A glutamate juts from the middle of a helix, with leucines and valines around it, and an antibody that settles here has to accommodate both the charge and its greasy surroundings. The helix belongs to our target, a short-chain dehydrogenase from Pseudomonas, or possibly one domain of it.

The target sequence is: MGDVIALEGCQVVQPCEPQMDELTHVLLLEVLTSLVQMRDQETDALRHANLASVTSSLGSIISRHEPQEGA

The starting antibody Fv is: VH: QVQLVESGGGVVKPGGSLRVSCVVSGFSINIYASHWVRQAPGKGLEWVSSIGGLLGTTNYAESVKGRFTISRDNAKNSLYLQMNSLRAEDTAVYYCARSIARRSSGRALDPWGQGTLVTVSS VL: QAVVTQPPSVSGAPGQRVIISCTGSGSNSGDPIFFHWYQQLPGTAPKLLIYGNNKRPSGVPDRFSGSKSGTSASLAITGLQAEDEADYYCQSSDLSNIAVFGGGTKLTVL

Co-folded model of the target and the binder:
């Protein structure tokens, strides 16, 4: 029995994702930025590719939950 | 409201050292990244250094690497720039600024302090 | 190291529209690049005018607008007024805590 109740203001086109609060968003961006810096400093090709995959995935998660501006 | 106030500018001889400070209010320097940006008289803006939130990862412009050190004191909500081996080309107004960031908008600087003048002169 | 280029000056008559261009060198990492704009009135600190390519902070009039195309960005000022006479800087950013500024553009209102 999954969540079938549509919340007001949600678009049906794609899954309704809960927004993170502003503070959590800023903190996660600092974590992502640190990982990107590690990726850019990595000289081993395999470790670089793994860091690139991790940073891409984390970046996508952050984007899906980004809070609205001016809230 | 968010404010940044720089201090510690002055006149120093080439080869000397100086520390400029930035006291912030209205946000936590442990959470938001902070930057130093300088402007030589009659010239454009030049990014100098940054310190990230949380881990405090630092970055430096090539022109200052090895000579300048950015640091922060989270308890005093203060940002510092230690400038060693100063040269005439380091003469500038030094601004501190808060980084605002969103994944969808990138990293911009808002607000800025009023700046503090550092003059490197014989 | 990334480079951002602006024209050194632009001019326009009151009521006119001016555009200030900004050209970056791009990113090879695949991370998105964003452009921001700052206004610096004589004798004052820079002030954020446009962020995230096209977003206006509260208090910035809607006659200021921004856009991005590829590695280039533009600041448009419509209904030009005397108080718009200032230096304008573009700044690019990626995900890093490194800011790259253009050389600045002096806007003269004729």
């Amino acid at each position: 029995m999954g969540d079938v109740i549509a919340l007001e203001g949600c678009q049906v086109v794609q899954p309704c994702e809960p927004q993170m609060d502003e503070l959590t968003h800023v903190l996660l961006l600092e974590v992502l930025t640190s990982l990107v810096q590690m990726r850019d400093q990595e000289t081993d090709a395999l470790r670089h590719a793994n860091l690139a995959s991790v940073t891409s995935s984390l970046g996508s998660i952050i984007s899906r939950h980004e809070p609205q501006e001016g809230a | 409201q968010v404010q940044l106030v720089e201090s510690g500018g002055g006149v120093v001889k080439p080869g000397g050292s100086l520390r400029v400070s930035c006291v912030v209010s209205g946000f936590s320097i442990n959470i938001y990244a902070s930057h130093w940006v300088r402007q030589a008289p009659g010239k454009g803006l030049e990014w100098v250094s940054s310190i990230g939130g949380l881990l405090g990862t630092t970055n430096y412009a090539e022109s200052v690497k090895g000579r300048f050190t950015i640091s922060r004191d989270n308890a005093k909500n203060s940002l510092y720039l230690q400038m060693n081996s100063l040269r005439a080309e380091d003469t500038a107004v030094y601004y501190c600024a808060r980084s605002i960031a969103r994944r969808s908008s990138g990293r911009a600087l808002d607000p800025w302090g009023q700046g503090t003048l550092v003059t490197v002169s014989s | 190291q990334a480079v951002v280029t602006q024209p050194p000056s632009v001019s326009g008559a009151p009521g006119q529209r001016v555009i200030i261009s900004c050209t970056g060198s791009g990113s090879n990492s695949g991370d998105p690049i964003f452009f921001h704009w700052y206004q610096q009135l004589p004798g004052t600190a820079p002030k954020l005018l446009i962020y995230g390519n096209n977003k206006r902070p509260s208090g910035v009039p809607d006659r200021f607008s921004g856009s991005k195309s590829g590695t280039s960005a533009s600041l448009a000022i419509t209904g030009l007024q005397a108080e718009d006479e200032a230096d304008y800087y573009c700044q690019s950013s990626d995900l890093s805590n490194i800011a790259v500024f253009g050389g600045g553009t002096k806007l003269t209102v004729l």

Nothing here has been tested at the bench: the structures and all effects on binding are a model's predictions.

That glutamate is Glu30, and its helix carries the site from Leu23 to Arg39. A second helical stretch contributes Gly59, Ile62 and Ser63, followed by an acidic loop with Glu66 and Glu69. Antibody residues always carry VH or VL, numbered sequentially along each chain, and unlabelled residues are the target's. Each variant is compared with the parent sequence, meaning the best design so far.

We begin with VH A101G + VL S96N. The alanine only grazes His25 and Leu29, and the serine does the same at Thr33. Computed binding is essentially unchanged, so the parent stays. The new residues brush the same neighbours just as lightly, which suggests that neither original side chain contributes much.

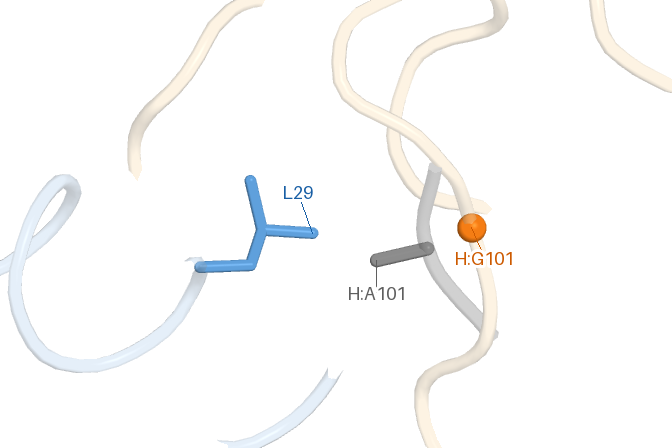
VH A101G beside target Leu29, with the old side chain in gray, the new one in orange and the target in blue, as in all the close-ups. These views use one predicted model apiece and draw its polar contacts as dashes; only those that persist from model to model count as bonds in the text.

VH S34T adds a methyl group to a CDR-H1 serine that has no steady contact with the target. The modelled interface holds level, and the swap is left behind. Threonine does not reach the target either, so the extra carbon probably has nothing to offer.

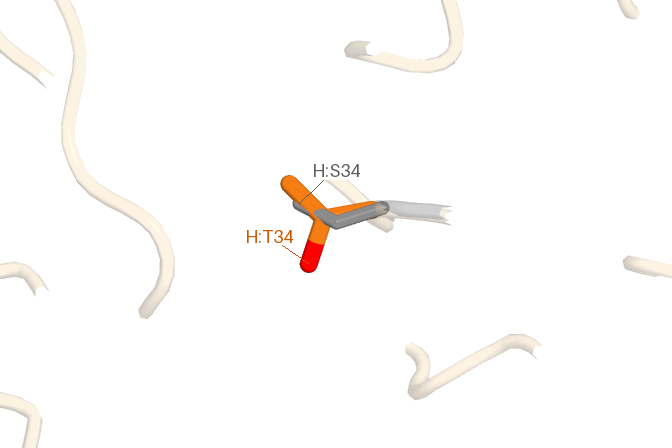
VH S34T, with no target residue near enough to be drawn.

Now take VH T58N + VH R107I. The threonine skims Gln37, while the arginine forms a salt bridge with Glu30 and hydrogen bonds to Thr33 and the Leu29 backbone. This pair is predicted to weaken binding and is dropped. VH Asn58 gains a backbone hydrogen bond to Gln37, but VH Ile107 keeps only a faint touch on Thr33, and VL Asn97 loses its hydrogen bond to Glu30. Taking polar partners away from that carboxylate is the likely cost, although the swaps are not tested separately.

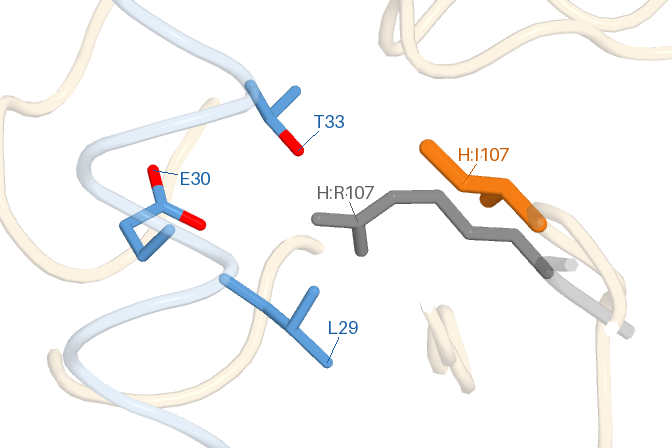
VH R107I with target Leu29, Glu30 and Thr33.

In VH G53N + VL D31N, the glycine hydrogen bonds to Glu30 through its backbone, and the aspartate pairs with Arg39. Computed binding goes down sharply, and we keep the parent. The model cannot place this variant with confidence, so there are no new contacts to read. Asparagine might crowd a spot where the backbone lies close to the helix, or neutralising the aspartate might remove an anchor, or both.

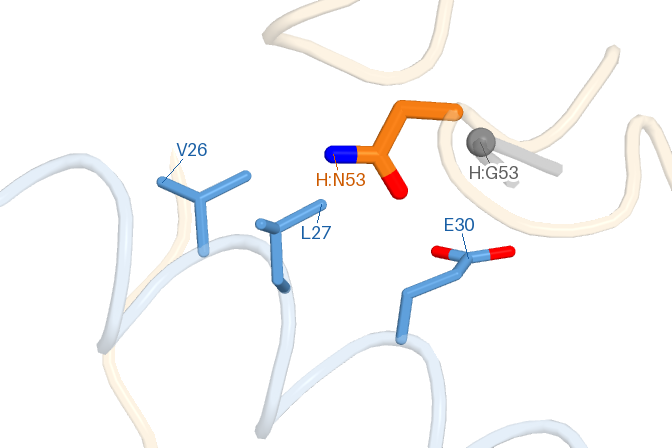
VH G53N with target Val26, Leu27 and Glu30.

VH R102N changes a CDR-H3 arginine that forms salt bridges with Glu22 and Glu69, lies against Glu66, Pro67 and Glu69, and hydrogen bonds to the Pro67 backbone. The modelled interface deteriorates, and the swap is set aside. Asparagine rests on His25, Glu66 and Glu69 and hydrogen bonds to Glu69, but the salt bridges and the Pro67 contacts are gone. So are the hydrogen bonds from the VH Ser104 side chain to Glu66 and from VL Tyr51 to Glu69. A short side chain may support this loop less well than a large one.

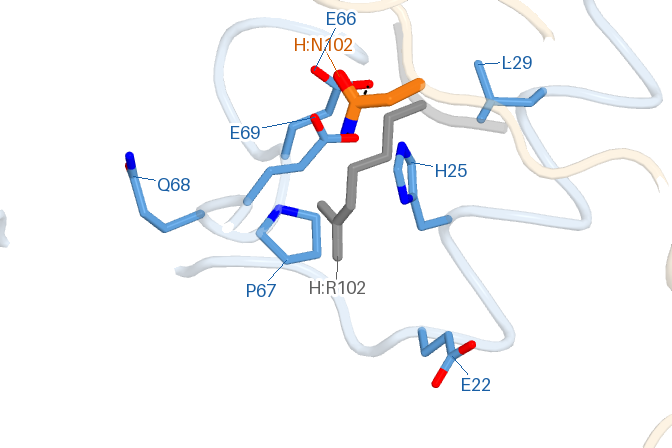
VH R102N with target Glu22, His25, Leu29 and the loop from Glu66 to Glu69.

Next door is VH R103L, where the arginine leans on Gly59 and Ser63 without a salt bridge. The swap is predicted to boost binding, and this variant becomes the parent sequence. Leucine nestles among Leu29, Gly59, Ile62 and Ser63, while its backbone hydrogen bonds to His25 and Glu66. A compact hydrocarbon plausibly suits this largely nonpolar patch better than a long side chain with an unpaired charge.

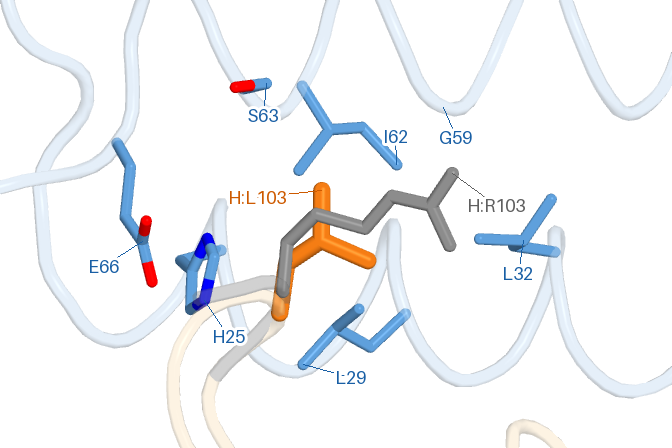
VH R103L with target His25, Leu29, Leu32, Gly59, Ile62, Ser63 and Glu66.

VH I31M + VH L103W alters that same leucine, with its contacts from Leu29 to Ser63, along with an isoleucine that covers Leu23, Val26 and Leu27. The pair is predicted to diminish binding greatly and goes no further. No reliable binding geometry emerges. Tryptophan may be too bulky for the space leucine fills, though we cannot clear the more flexible methionine of blame.

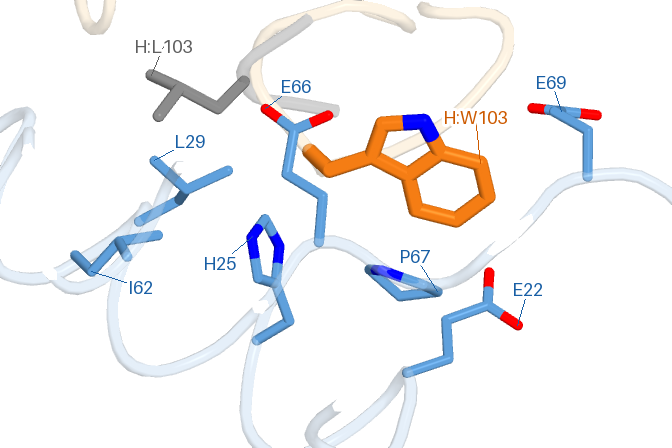
VH L103W with target Glu22, His25, Leu29, Ile62, Glu66, Pro67 and Glu69.

With VH G106I, a side chain appears at a CDR-H3 glycine that makes no lasting target contact. Computed binding goes down, so the glycine stays. Isoleucine does reach Thr33, and VH Ala101 and VL Leu95 pick up contacts. However, VH Ile31 leaves Leu27, and VH Arg102 loses both Pro67 and a salt bridge it makes with Glu66 in this parent. A branched residue may reshape the loop, gaining contact locally at the expense of its neighbours.

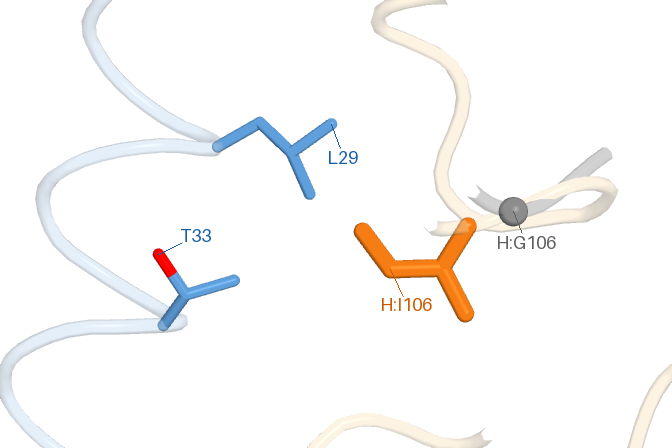
VH G106I with target Leu29 and Thr33.

VH I100R puts a charge in place of an isoleucine that is not in steady touch with the target. Predicted binding hardly moves, and the parent is retained. Arginine finds no partner either, while the VH Arg102 bridge to Glu66 and the VH Arg107 bond to the Leu29 backbone lapse. Even against an acidic site, a positive charge seems to earn nothing unless it meets a carboxylate.

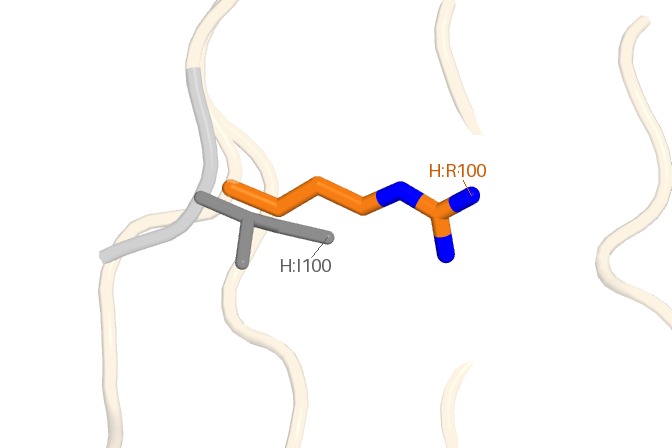
VH I100R, with no target residue within drawing distance.

Over in CDR-H2, VH T57I replaces a threonine that now only brushes Ser34 and Gln37. The modelled interface is about as good as before, and the swap is not adopted. Isoleucine sits more firmly on Ser34, but hydrocarbon against a small polar residue probably brings little reward.

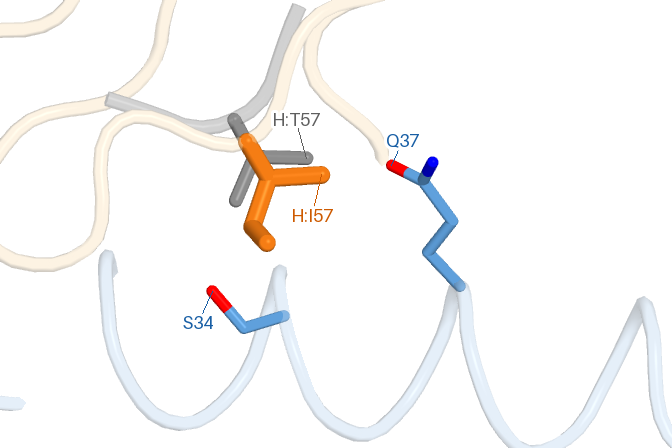
VH T57I with target Ser34 and Gln37.

VH I31V + VH T57I repeats that swap at the lightly engaged threonine and shortens the isoleucine lying over Leu23, Val26 and Leu27. Again computed binding holds steady, and the parent stands. Valine reaches the same residues, and VH Ile57 again meets Ser34. Since VH T57I alone is neutral, we can infer that this hydrophobic patch accepts a slightly smaller branched side chain.

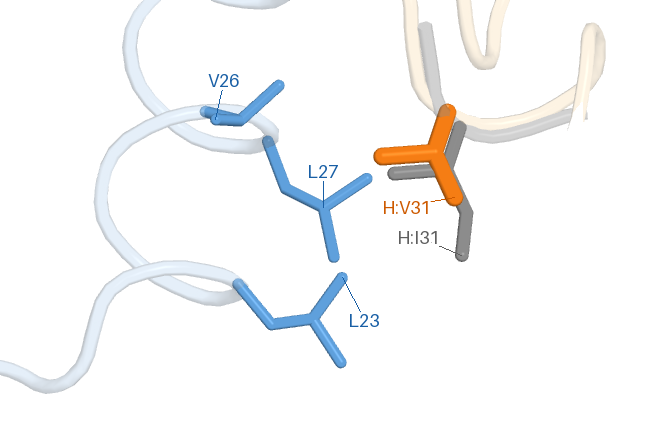
VH I31V with target Leu23, Val26 and Leu27.

VH Y32A removes an aromatic ring that rests on Val26. The swap is predicted to leave binding much as it is, and is not carried forward. Alanine loses the contact, and VH Ile31 slips off Leu27, but the backbones of VH Leu54 and VH Leu55 gain hydrogen bonds to Glu30. The ring appears dispensable, perhaps because CDR-H2 compensates.

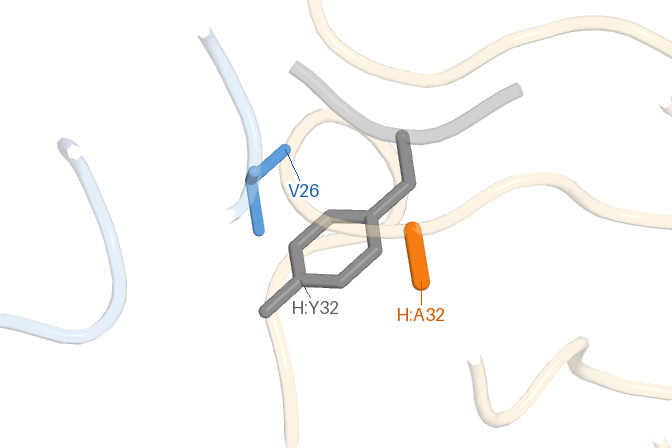
VH Y32A with target Val26.

Consider VH G52T + VL D94S. The glycine makes only glancing contact with Glu30, and the aspartate has no regular partner on the target. The modelled interface improves, and both swaps enter the parent sequence. VH Thr52 presses on Thr33 and hydrogen bonds to Ser34, VH Thr57 settles against Ser34 and Gln37, and VL Ser94 stays out of contact. Threonine's methyl and hydroxyl are a natural match for this small, polar patch. Still, removing a negative charge from an antibody facing an acidic target could also help, and we cannot divide the credit.

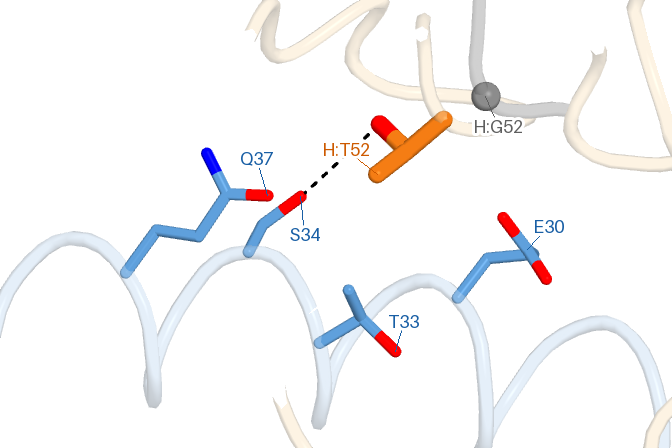
VH G52T with target Glu30, Thr33, Ser34 and Gln37.

VL L95Y enlarges a CDR-L3 leucine that sits against Val36. It is predicted to weaken binding, so we keep leucine. Tyrosine actually touches more, spanning Leu32, Val36 and Gly59. Yet VH Thr52 trades Thr33 and Ser34 for Glu30, and VH Ile31 moves from Leu27 to Val26. The larger ring may be nudging the antibody out of its preferred register along the helix.

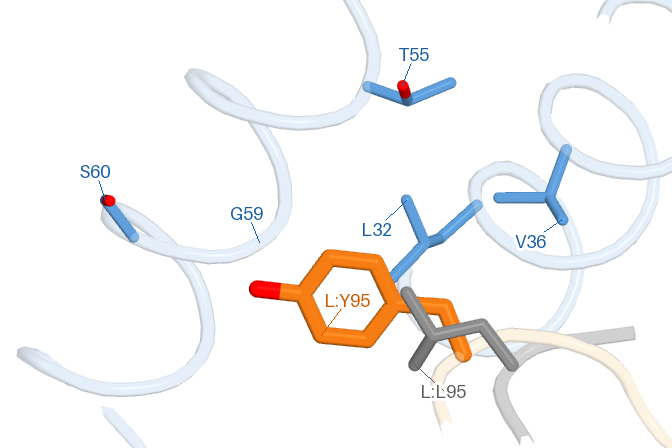
VL L95Y with target Leu32, Val36, Thr55, Gly59 and Ser60.

In VH R102Y + VL N97I, the asparagine lies against Thr33. The arginine currently forms salt bridges with Glu22, Glu66 and Glu69, and also contacts His25 and Pro67. Together the swaps are predicted to strengthen binding, and the variant becomes the parent. Tyrosine gives up the salt bridges and lies across His25, Glu66 and Glu69, while isoleucine keeps the Thr33 contact. Hydrogen bonds return from VH Ser105 to Glu69 and from VH Asn59 to Gln37. Recalling VH R102N, we might infer that a broad side chain matters more there than charge, although isoleucine against the methyl of Thr33 could account for some or all of the gain.

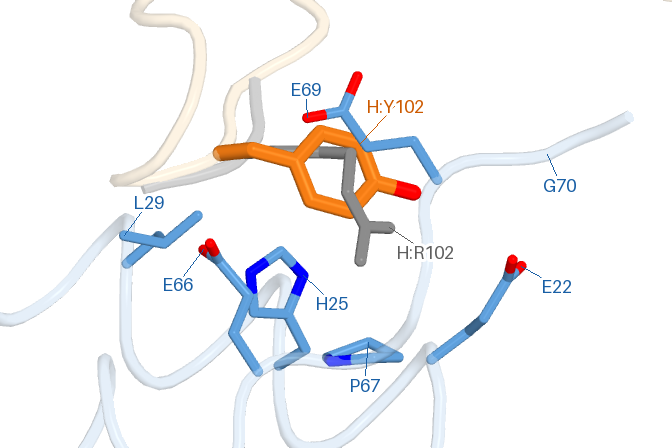
VH R102Y with target Glu22, His25, Leu29, Glu66, Pro67, Glu69 and Gly70.

VH Y32W + VH L54A enlarges the ring on Val26 and trims a leucine that covers Leu27. Computed binding goes down, and the pair is discarded. Tryptophan keeps Val26 and extends to Glu22, whereas alanine scarcely reaches Leu27 or Glu30. Uncovering Leu27 is a plausible cause, though the bulkier ring may contribute.

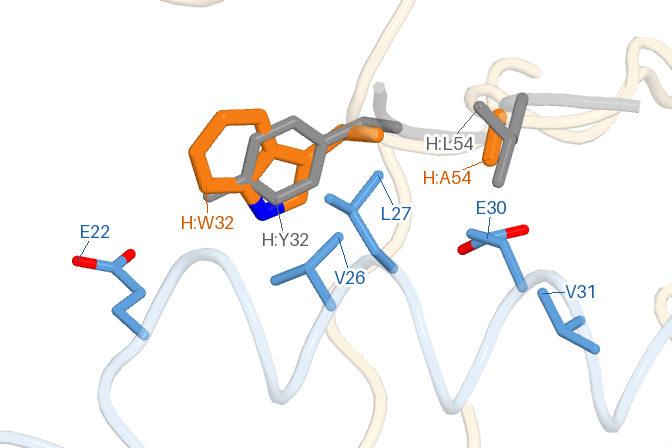
VH Y32W + VH L54A with target Glu22, Val26, Leu27, Glu30 and Val31.

The best design overall therefore carries VH G52T + VH R102Y + VH R103L + VL D94S + VL N97I. Its predicted binding is far better than that of the starting antibody, and its interface is modelled with confidence.

Its sequence is: VH: QVQLVESGGGVVKPGGSLRVSCVVSGFSINIYASHWVRQAPGKGLEWVSSITGLLGTTNYAESVKGRFTISRDNAKNSLYLQMNSLRAEDTAVYYCARSIAYLSSGRALDPWGQGTLVTVSS VL: QAVVTQPPSVSGAPGQRVIISCTGSGSNSGDPIFFHWYQQLPGTAPKLLIYGNNKRPSGVPDRFSGSKSGTSASLAITGLQAEDEADYYCQSSSLSIIAVFGGGTKLTVL

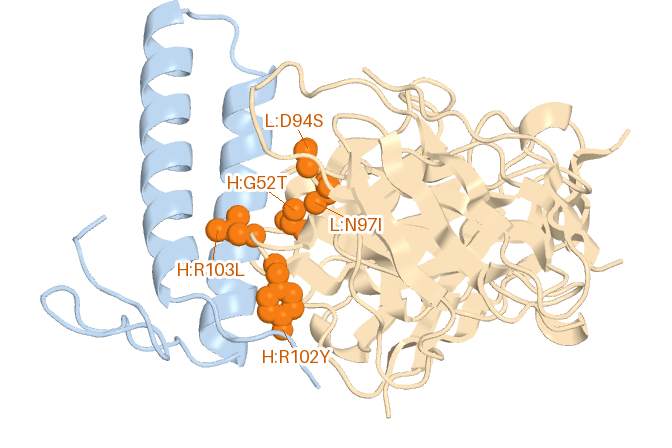
The whole final complex, with the target in pale blue, the antibody in pale orange and the side chains that differ from the start as orange spheres.

So what does this target want? The predictions favor medium-sized aliphatic side chains on its hydrophobic patches: leucine at VH 103 between Leu29 and Ile62, isoleucine or valine at VH 31 and leucine at VH 54 around Leu27, and leucine at VL 95 on Val36. The best design also keeps charges where they have partners, with VH Arg107 on Glu30, VL Asp31 on Arg39 and VL Lys55 on Glu69. It offers VH Thr52 to Thr33 and Ser34, and VL Ile97 to Thr33. The acidic loop takes a broad side chain at VH 102, with hydrogen bonds from VH Ser104, VH Ser105 and VL Tyr51. Of these preferences, leucine at VH 103 is the only gain shown by a swap on its own.

The predictions argue against a short side chain at VH 102 and added bulk at VH 106 or VL 95. On the weaker evidence of paired swaps, they also discourage tryptophan at VH 103, replacing VH Gly53, trimming VH Leu54, and giving up the salt bridges to Glu30 and Arg39. Above all, they favor a new contact only when the rest of the interface can stay well seated around it.